# Shaping a nanobody against a tetratricopeptide repeat protein

The target is a tetratricopeptide repeat protein from Actinomycetes.

Target sequence: MVGLGLLLDEKDLPEEAKHWIRKAAKKSDSEAMLILAILLRNTGHLEEAEHWLRKAVEQGNTNASVALGLLLQDTERTEEAEHWLRKAADAGNTIAMNNLGALLRETGRAEEAGHWFRLALKAQDSD

Starting nanobody, numbered sequentially: EVQLVESGGGVVQPGGSLRLSCVASRIIVSLHWMAWYRQTPGNQRDWLATIINPDLKVYADSVKGRFTVSRDNAKNTVYLQMNSLRPEDTALYYCRDWNGNYWGQGTLVTVSS

Every structure and effect described here is predicted, and nothing comes from a binding measurement.

## 1. L31->Y

The binder's L31, in CDR1, rests against target T94, N98 and Q124. What's L31->Y likely to do to binding?

Likely diminish it. The variant has no reliable pose, perhaps because tyrosine's rigid ring fits poorly in leucine's place. The starting nanobody remains our template, the best design so far.

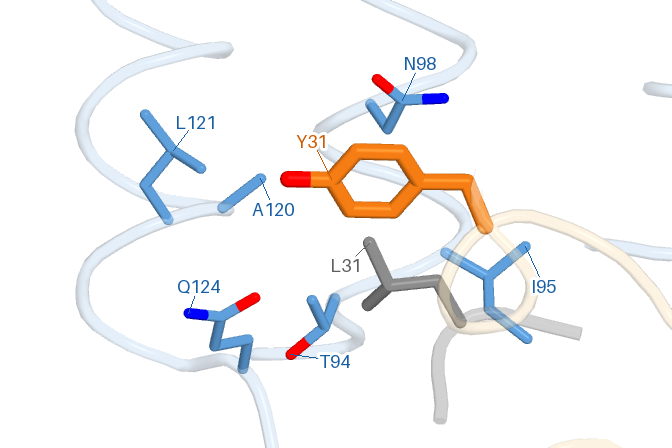
L31->Y, with the old side chain gray, the new one orange, and target residues including T94, N98 and Q124 blue. These views use one predicted model apiece and draw its polar contacts as dashes; a bond that most other predictions lack is treated as absent in the text.

## 2. L31->P

The same leucine meets target T94, N98 and Q124. What's the binding outcome of L31->P?

A predicted reduction, with no dependable placement. Proline shortens the side chain's reach and restricts the backbone, and either could be responsible.

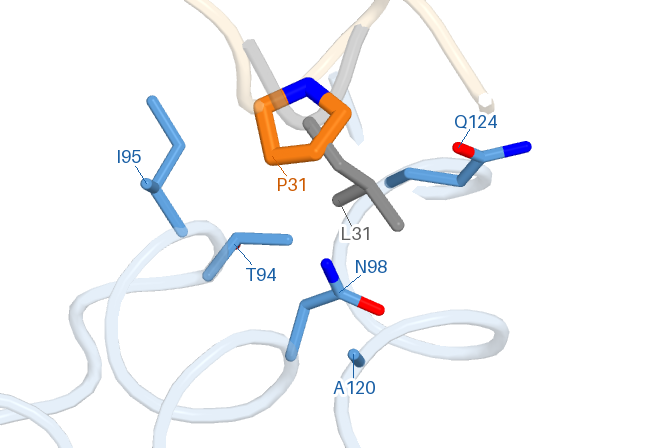
L31->P overlaid on the template's pose, near target T94, N98 and Q124.

## 3. L56->V

In CDR2, L56 leans on target E31. Does L56->V help or hurt?

Neither, by prediction, so leucine stays. Valine only grazes target L34, and the pose shifts. Binder W47 gains target L39 and N42 while binder W33 loses N63, so gains and losses may cancel.

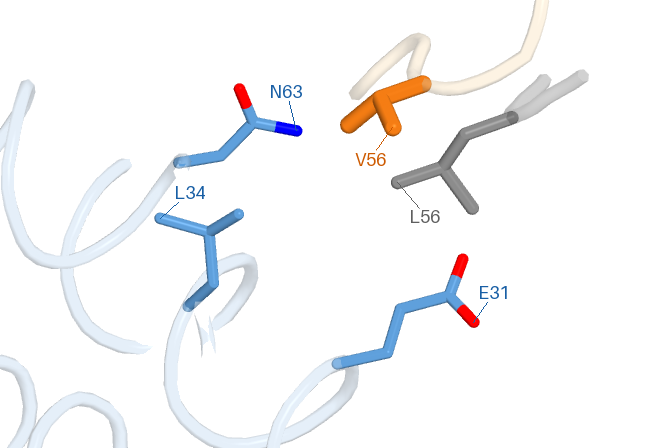
L56->V beside target E31, L34 and N63.

## 4. L31->I + I52->E + V58->I

Binder L31 contacts target T94, N98 and Q124. In CDR2, I52 brushes target L34, I35, N63 and I95, while V58 has no lasting partner. What does L31->I + I52->E + V58->I do to the strength of the complex?

It is predicted to weaken it greatly, leaving no credible pose. Putting a charged glutamate near hydrophobic residues is a plausible cost, but the substitutions can't be judged separately.

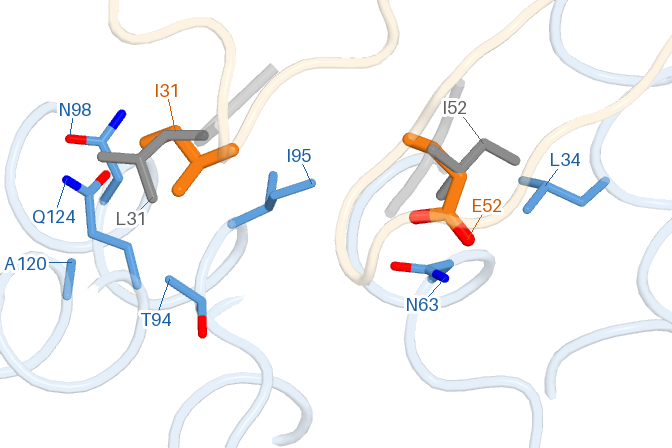
L31->I + I52->E overlaid on the template's pose, near target L34, N63, I95 and N98.

## 5. P54->S

CDR2's P54 makes no consistent target contact. If the template acquires P54->S, which direction would binding move?

Upward, most likely, and this becomes the template. Serine finds no steady partner either, but the pose shifts: framework W47 meets target L39, and binder N99 hydrogen-bonds to the target's own N99. Freeing the loop from proline may help indirectly.

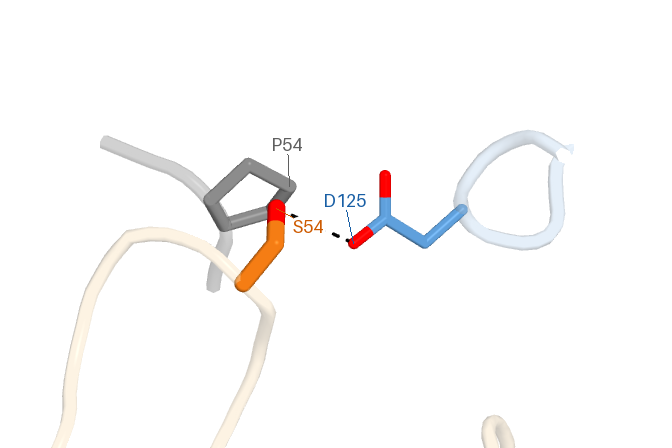
P54->S with target D125.

## 6. N99->Y

In CDR3, binder N99 touches target L70 and hydrogen-bonds to target N99. Does the N99->Y variant bind more tightly than the template?

Yes, it is predicted to, and we keep it. Tyrosine gives up that hydrogen bond and lies against target L70 and Q73, its ring probably covering the leucine better. Elsewhere, binder D61 gains hydrogen bonds to the backbone of target E15 and E16, while binder Y37 loses its bond to N42.

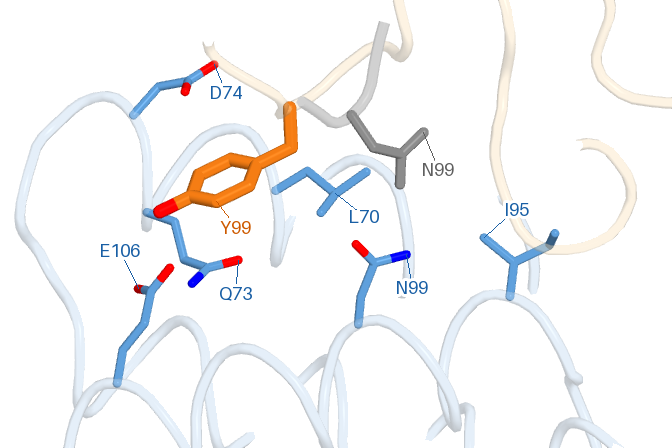
N99->Y among target L70, Q73 and N99.

## 7. L31->H

Binder L31 now sits against target N98 and A120. What's L31->H likely to do to binding?

Likely diminish it sharply. No trustworthy pose emerges. A flat, polar ring may be a poor stand-in for leucine's branched hydrocarbon.

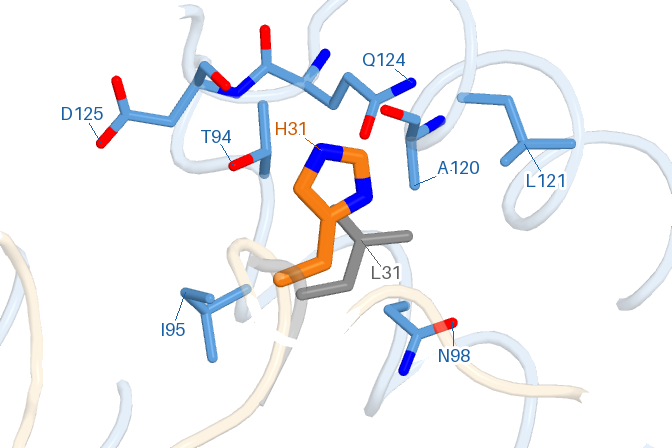
L31->H overlaid on the template's pose, near target N98, A120 and Q124.

## 8. W98->Y

CDR3's W98 contacts target R41 and L70, and its backbone hydrogen-bonds to R41. What's the binding outcome of W98->Y?

A predicted improvement, which carries forward. Tyrosine both presses against and hydrogen-bonds to target R41 and N42. A smaller ring bearing a hydroxyl seems well suited to this polar stretch of helix.

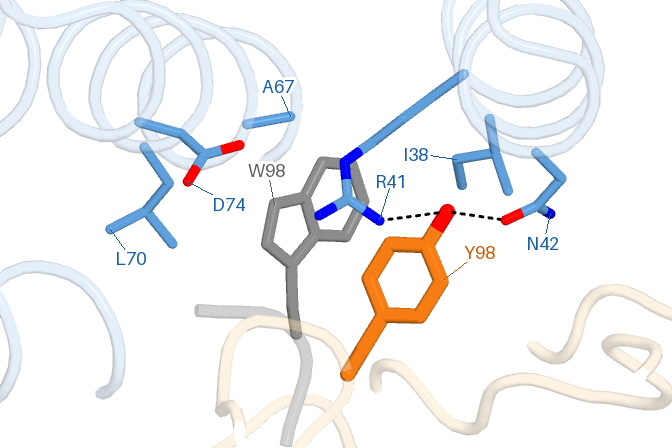
W98->Y beside target R41, N42 and L70.

## 9. L31->F

Binder L31 touches target N98, A120 and Q124, with a backbone hydrogen bond to N98. Does L31->F help or hurt?

It is expected to hurt badly. Phenylalanine reaches further, adding target T94 and L121, but the backbone bond disappears, as does a salt bridge from binder K64 to target E16. Accommodating the ring may cost more than its extra contact returns.

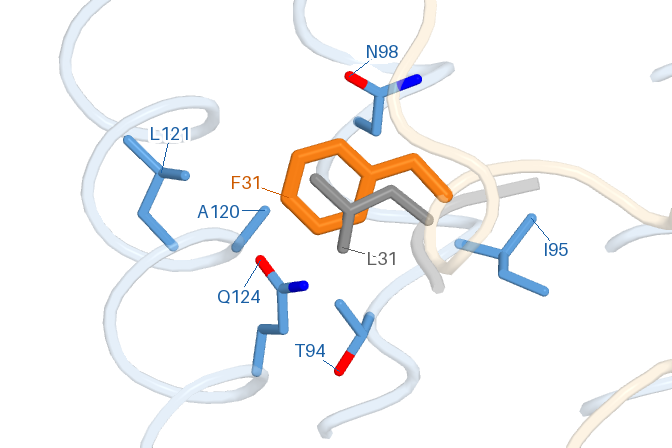
L31->F among target T94, N98, A120 and L121.

## 10. L56->A

Binder L56 lies against target E31 and I35. What does L56->A do to the strength of the complex?

It greatly weakens the modelled complex. Alanine keeps only I35, the pose shifts, and binder L31 loses target N98 and A120. Since valine was tolerated earlier, this position may need some hydrophobic bulk to brace the binder.

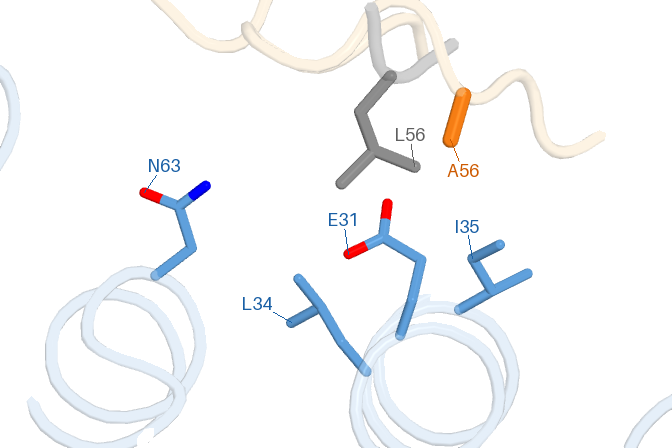
L56->A beside target E31, L34 and I35.

## 11. W33->F + N53->S + Y99->F

CDR1's W33 contacts target I38, N63, V66, A67 and I95. CDR2's N53 skims target N63, and CDR3's Y99 meets target R41 and L70. If the template acquires W33->F + N53->S + Y99->F, which way would binding move?

Upward, most likely, and all three join the template. Binder F33 keeps target V66, A67 and I95, S53 has no steady contact, and F99 adds target A67. Purely hydrocarbon rings may suit this nonpolar patch, though no single substitution can take the credit.

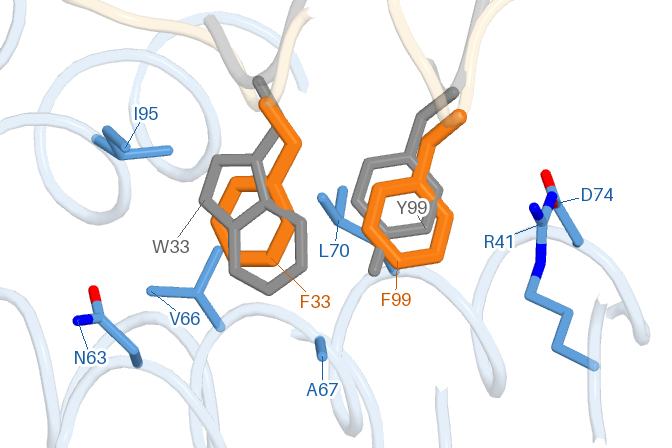
W33->F + Y99->F among target R41, V66, A67, L70 and I95.

## 12. S30->N

CDR1's S30 lightly brushes target I95 and Q124. Does the S30->N variant bind more tightly than the template?

No, predicted binding is far weaker. Asparagine settles against I95, but the binder adopts a different pose, suggesting that the larger amide doesn't fit the previous arrangement.

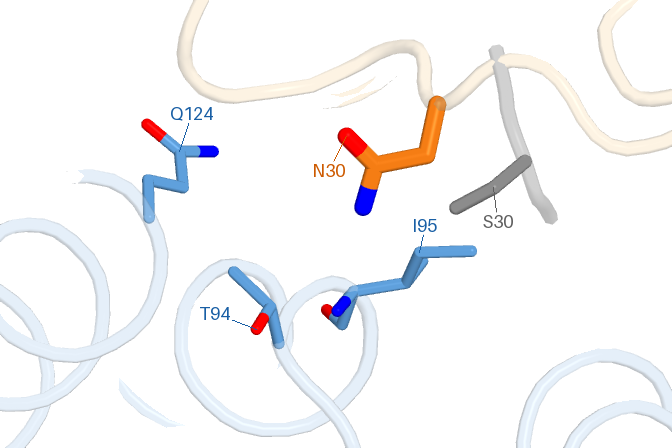
S30->N near target T94, I95 and Q124, with the template overlaid on the new pose.

## 13. I28->D

CDR1's I28 just reaches target L121 and Q124. What's I28->D likely to do to binding?

Likely diminish it greatly. Aspartate hydrogen-bonds to Q124, while binder L56 loses target E31. The new bond may not repay the cost of stripping water from a charge near L121.

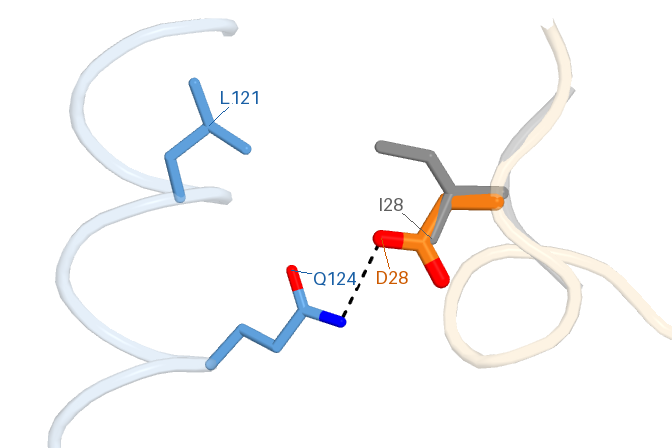
I28->D beside target L121 and Q124.

## 14. F33->M

Binder F33 rests on target V66, A67 and I95. What's the binding outcome of F33->M?

A large predicted reduction, with no reliable pose. Methionine is hydrophobic but flexible. Both tryptophan and phenylalanine sit well here, so the patch probably favors a rigid aromatic face.

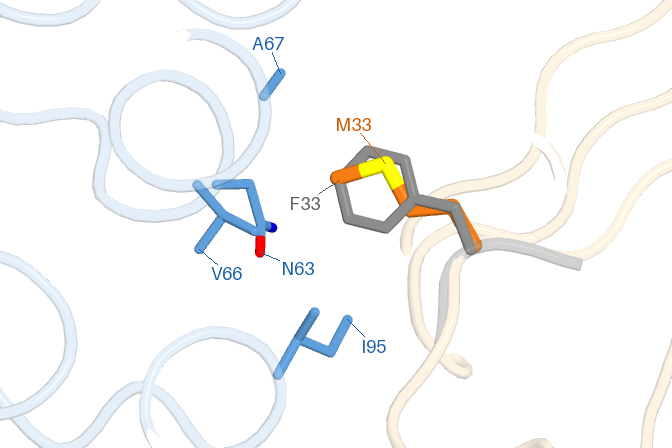
F33->M beside target V66, A67 and I95.

## 15. T50->Y

CDR2's T50 makes glancing contact with target I38. Does T50->Y help or hurt?

It hurts predicted binding severely, and the binder can't be placed with confidence. Light contact needn't mean spare room, and tyrosine may simply be too large.

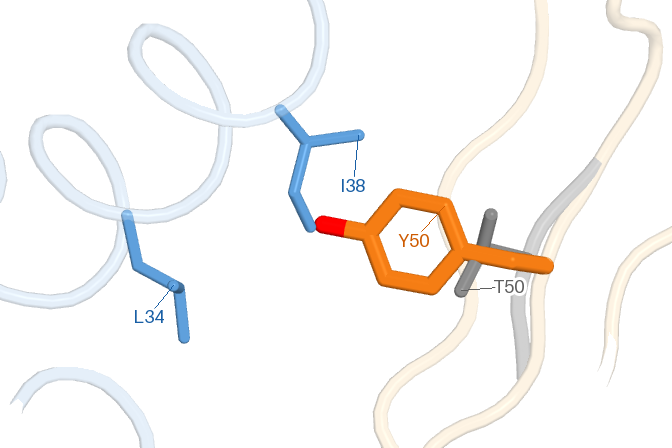
T50->Y overlaid on the template's pose, near target L34 and I38.

## 16. L31->G

Binder L31 nestles against target T94, N98 and A120. What does L31->G do to the strength of the complex?

It is expected to weaken it greatly. Glycine only skims target I95, N98 and N99, and binder H32 loses its hydrogen bond to N98. With rings, proline and glycine all faring worse, the site appears to favor leucine's particular size and shape.

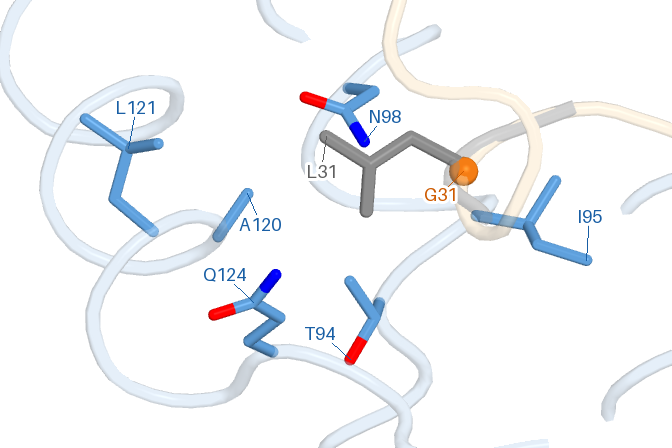
L31->G among target T94, I95, N98 and A120.

## 17. I52->L

Binder I52 contacts target L34 and N63. If the template acquires I52->L, where would binding go?

Steeply downward, most likely. No convincing pose emerges, so contacts can't explain it. The two residues are isomers, which hints that the position of the branch matters.

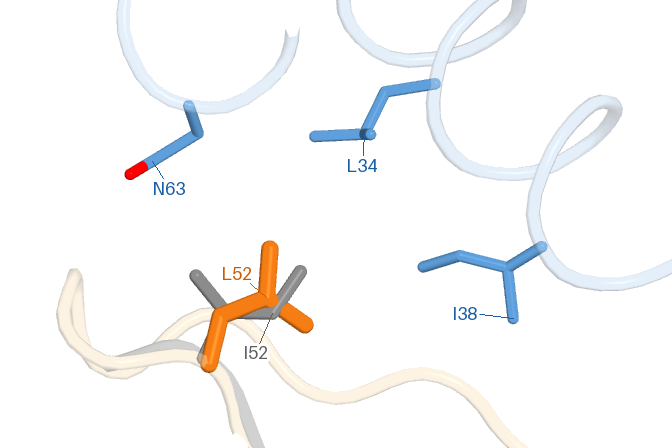
I52->L overlaid on the template's pose, near target L34, I38 and N63.

## What this target wants

Design 11 is the best overall, with far better predicted binding than the start. It carries W33->F + N53->S + P54->S + W98->Y + N99->F.

Final sequence: EVQLVESGGGVVQPGGSLRLSCVASRIIVSLHFMAWYRQTPGNQRDWLATIISSDLKVYADSVKGRFTVSRDNAKNTVYLQMNSLRPEDTALYYCRDYFGNYWGQGTLVTVSS

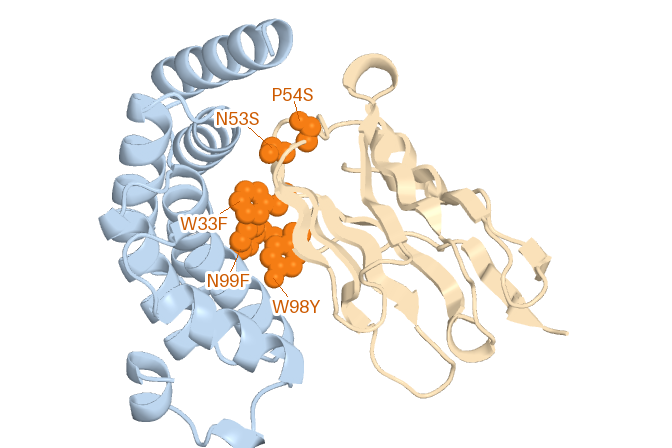
The final complex, with the target pale blue, the binder pale orange and side chains that differ from the start as orange spheres.

The predictions favor aromatic side chains against the target's helices, each matched to its surroundings. Binder F33 covers the nonpolar V66, A67 and I95, and binder F99 lies against R41, A67 and L70. Binder position 98 favors tyrosine, which combines packing with hydrogen bonds along target I38, R41 and N42.

Around these rings, they favor closely fitting aliphatic residues: binder L31 against target T94, N98 and A120, binder I52 against L34 and N63, and leucine at binder position 56, where valine was also tolerated. Binder H32, W47 and V58 add supporting contacts, and serine is preferred to proline at 54 despite having no steady partner.

The predictions argue against replacing the binder's L31 or I52, removing the ring at 33, shrinking 56 to alanine, enlarging S30 or T50, or putting aspartate at 28. An extra contact or hydrogen bond is no guarantee of better predicted binding when the rest of the interface has to adjust.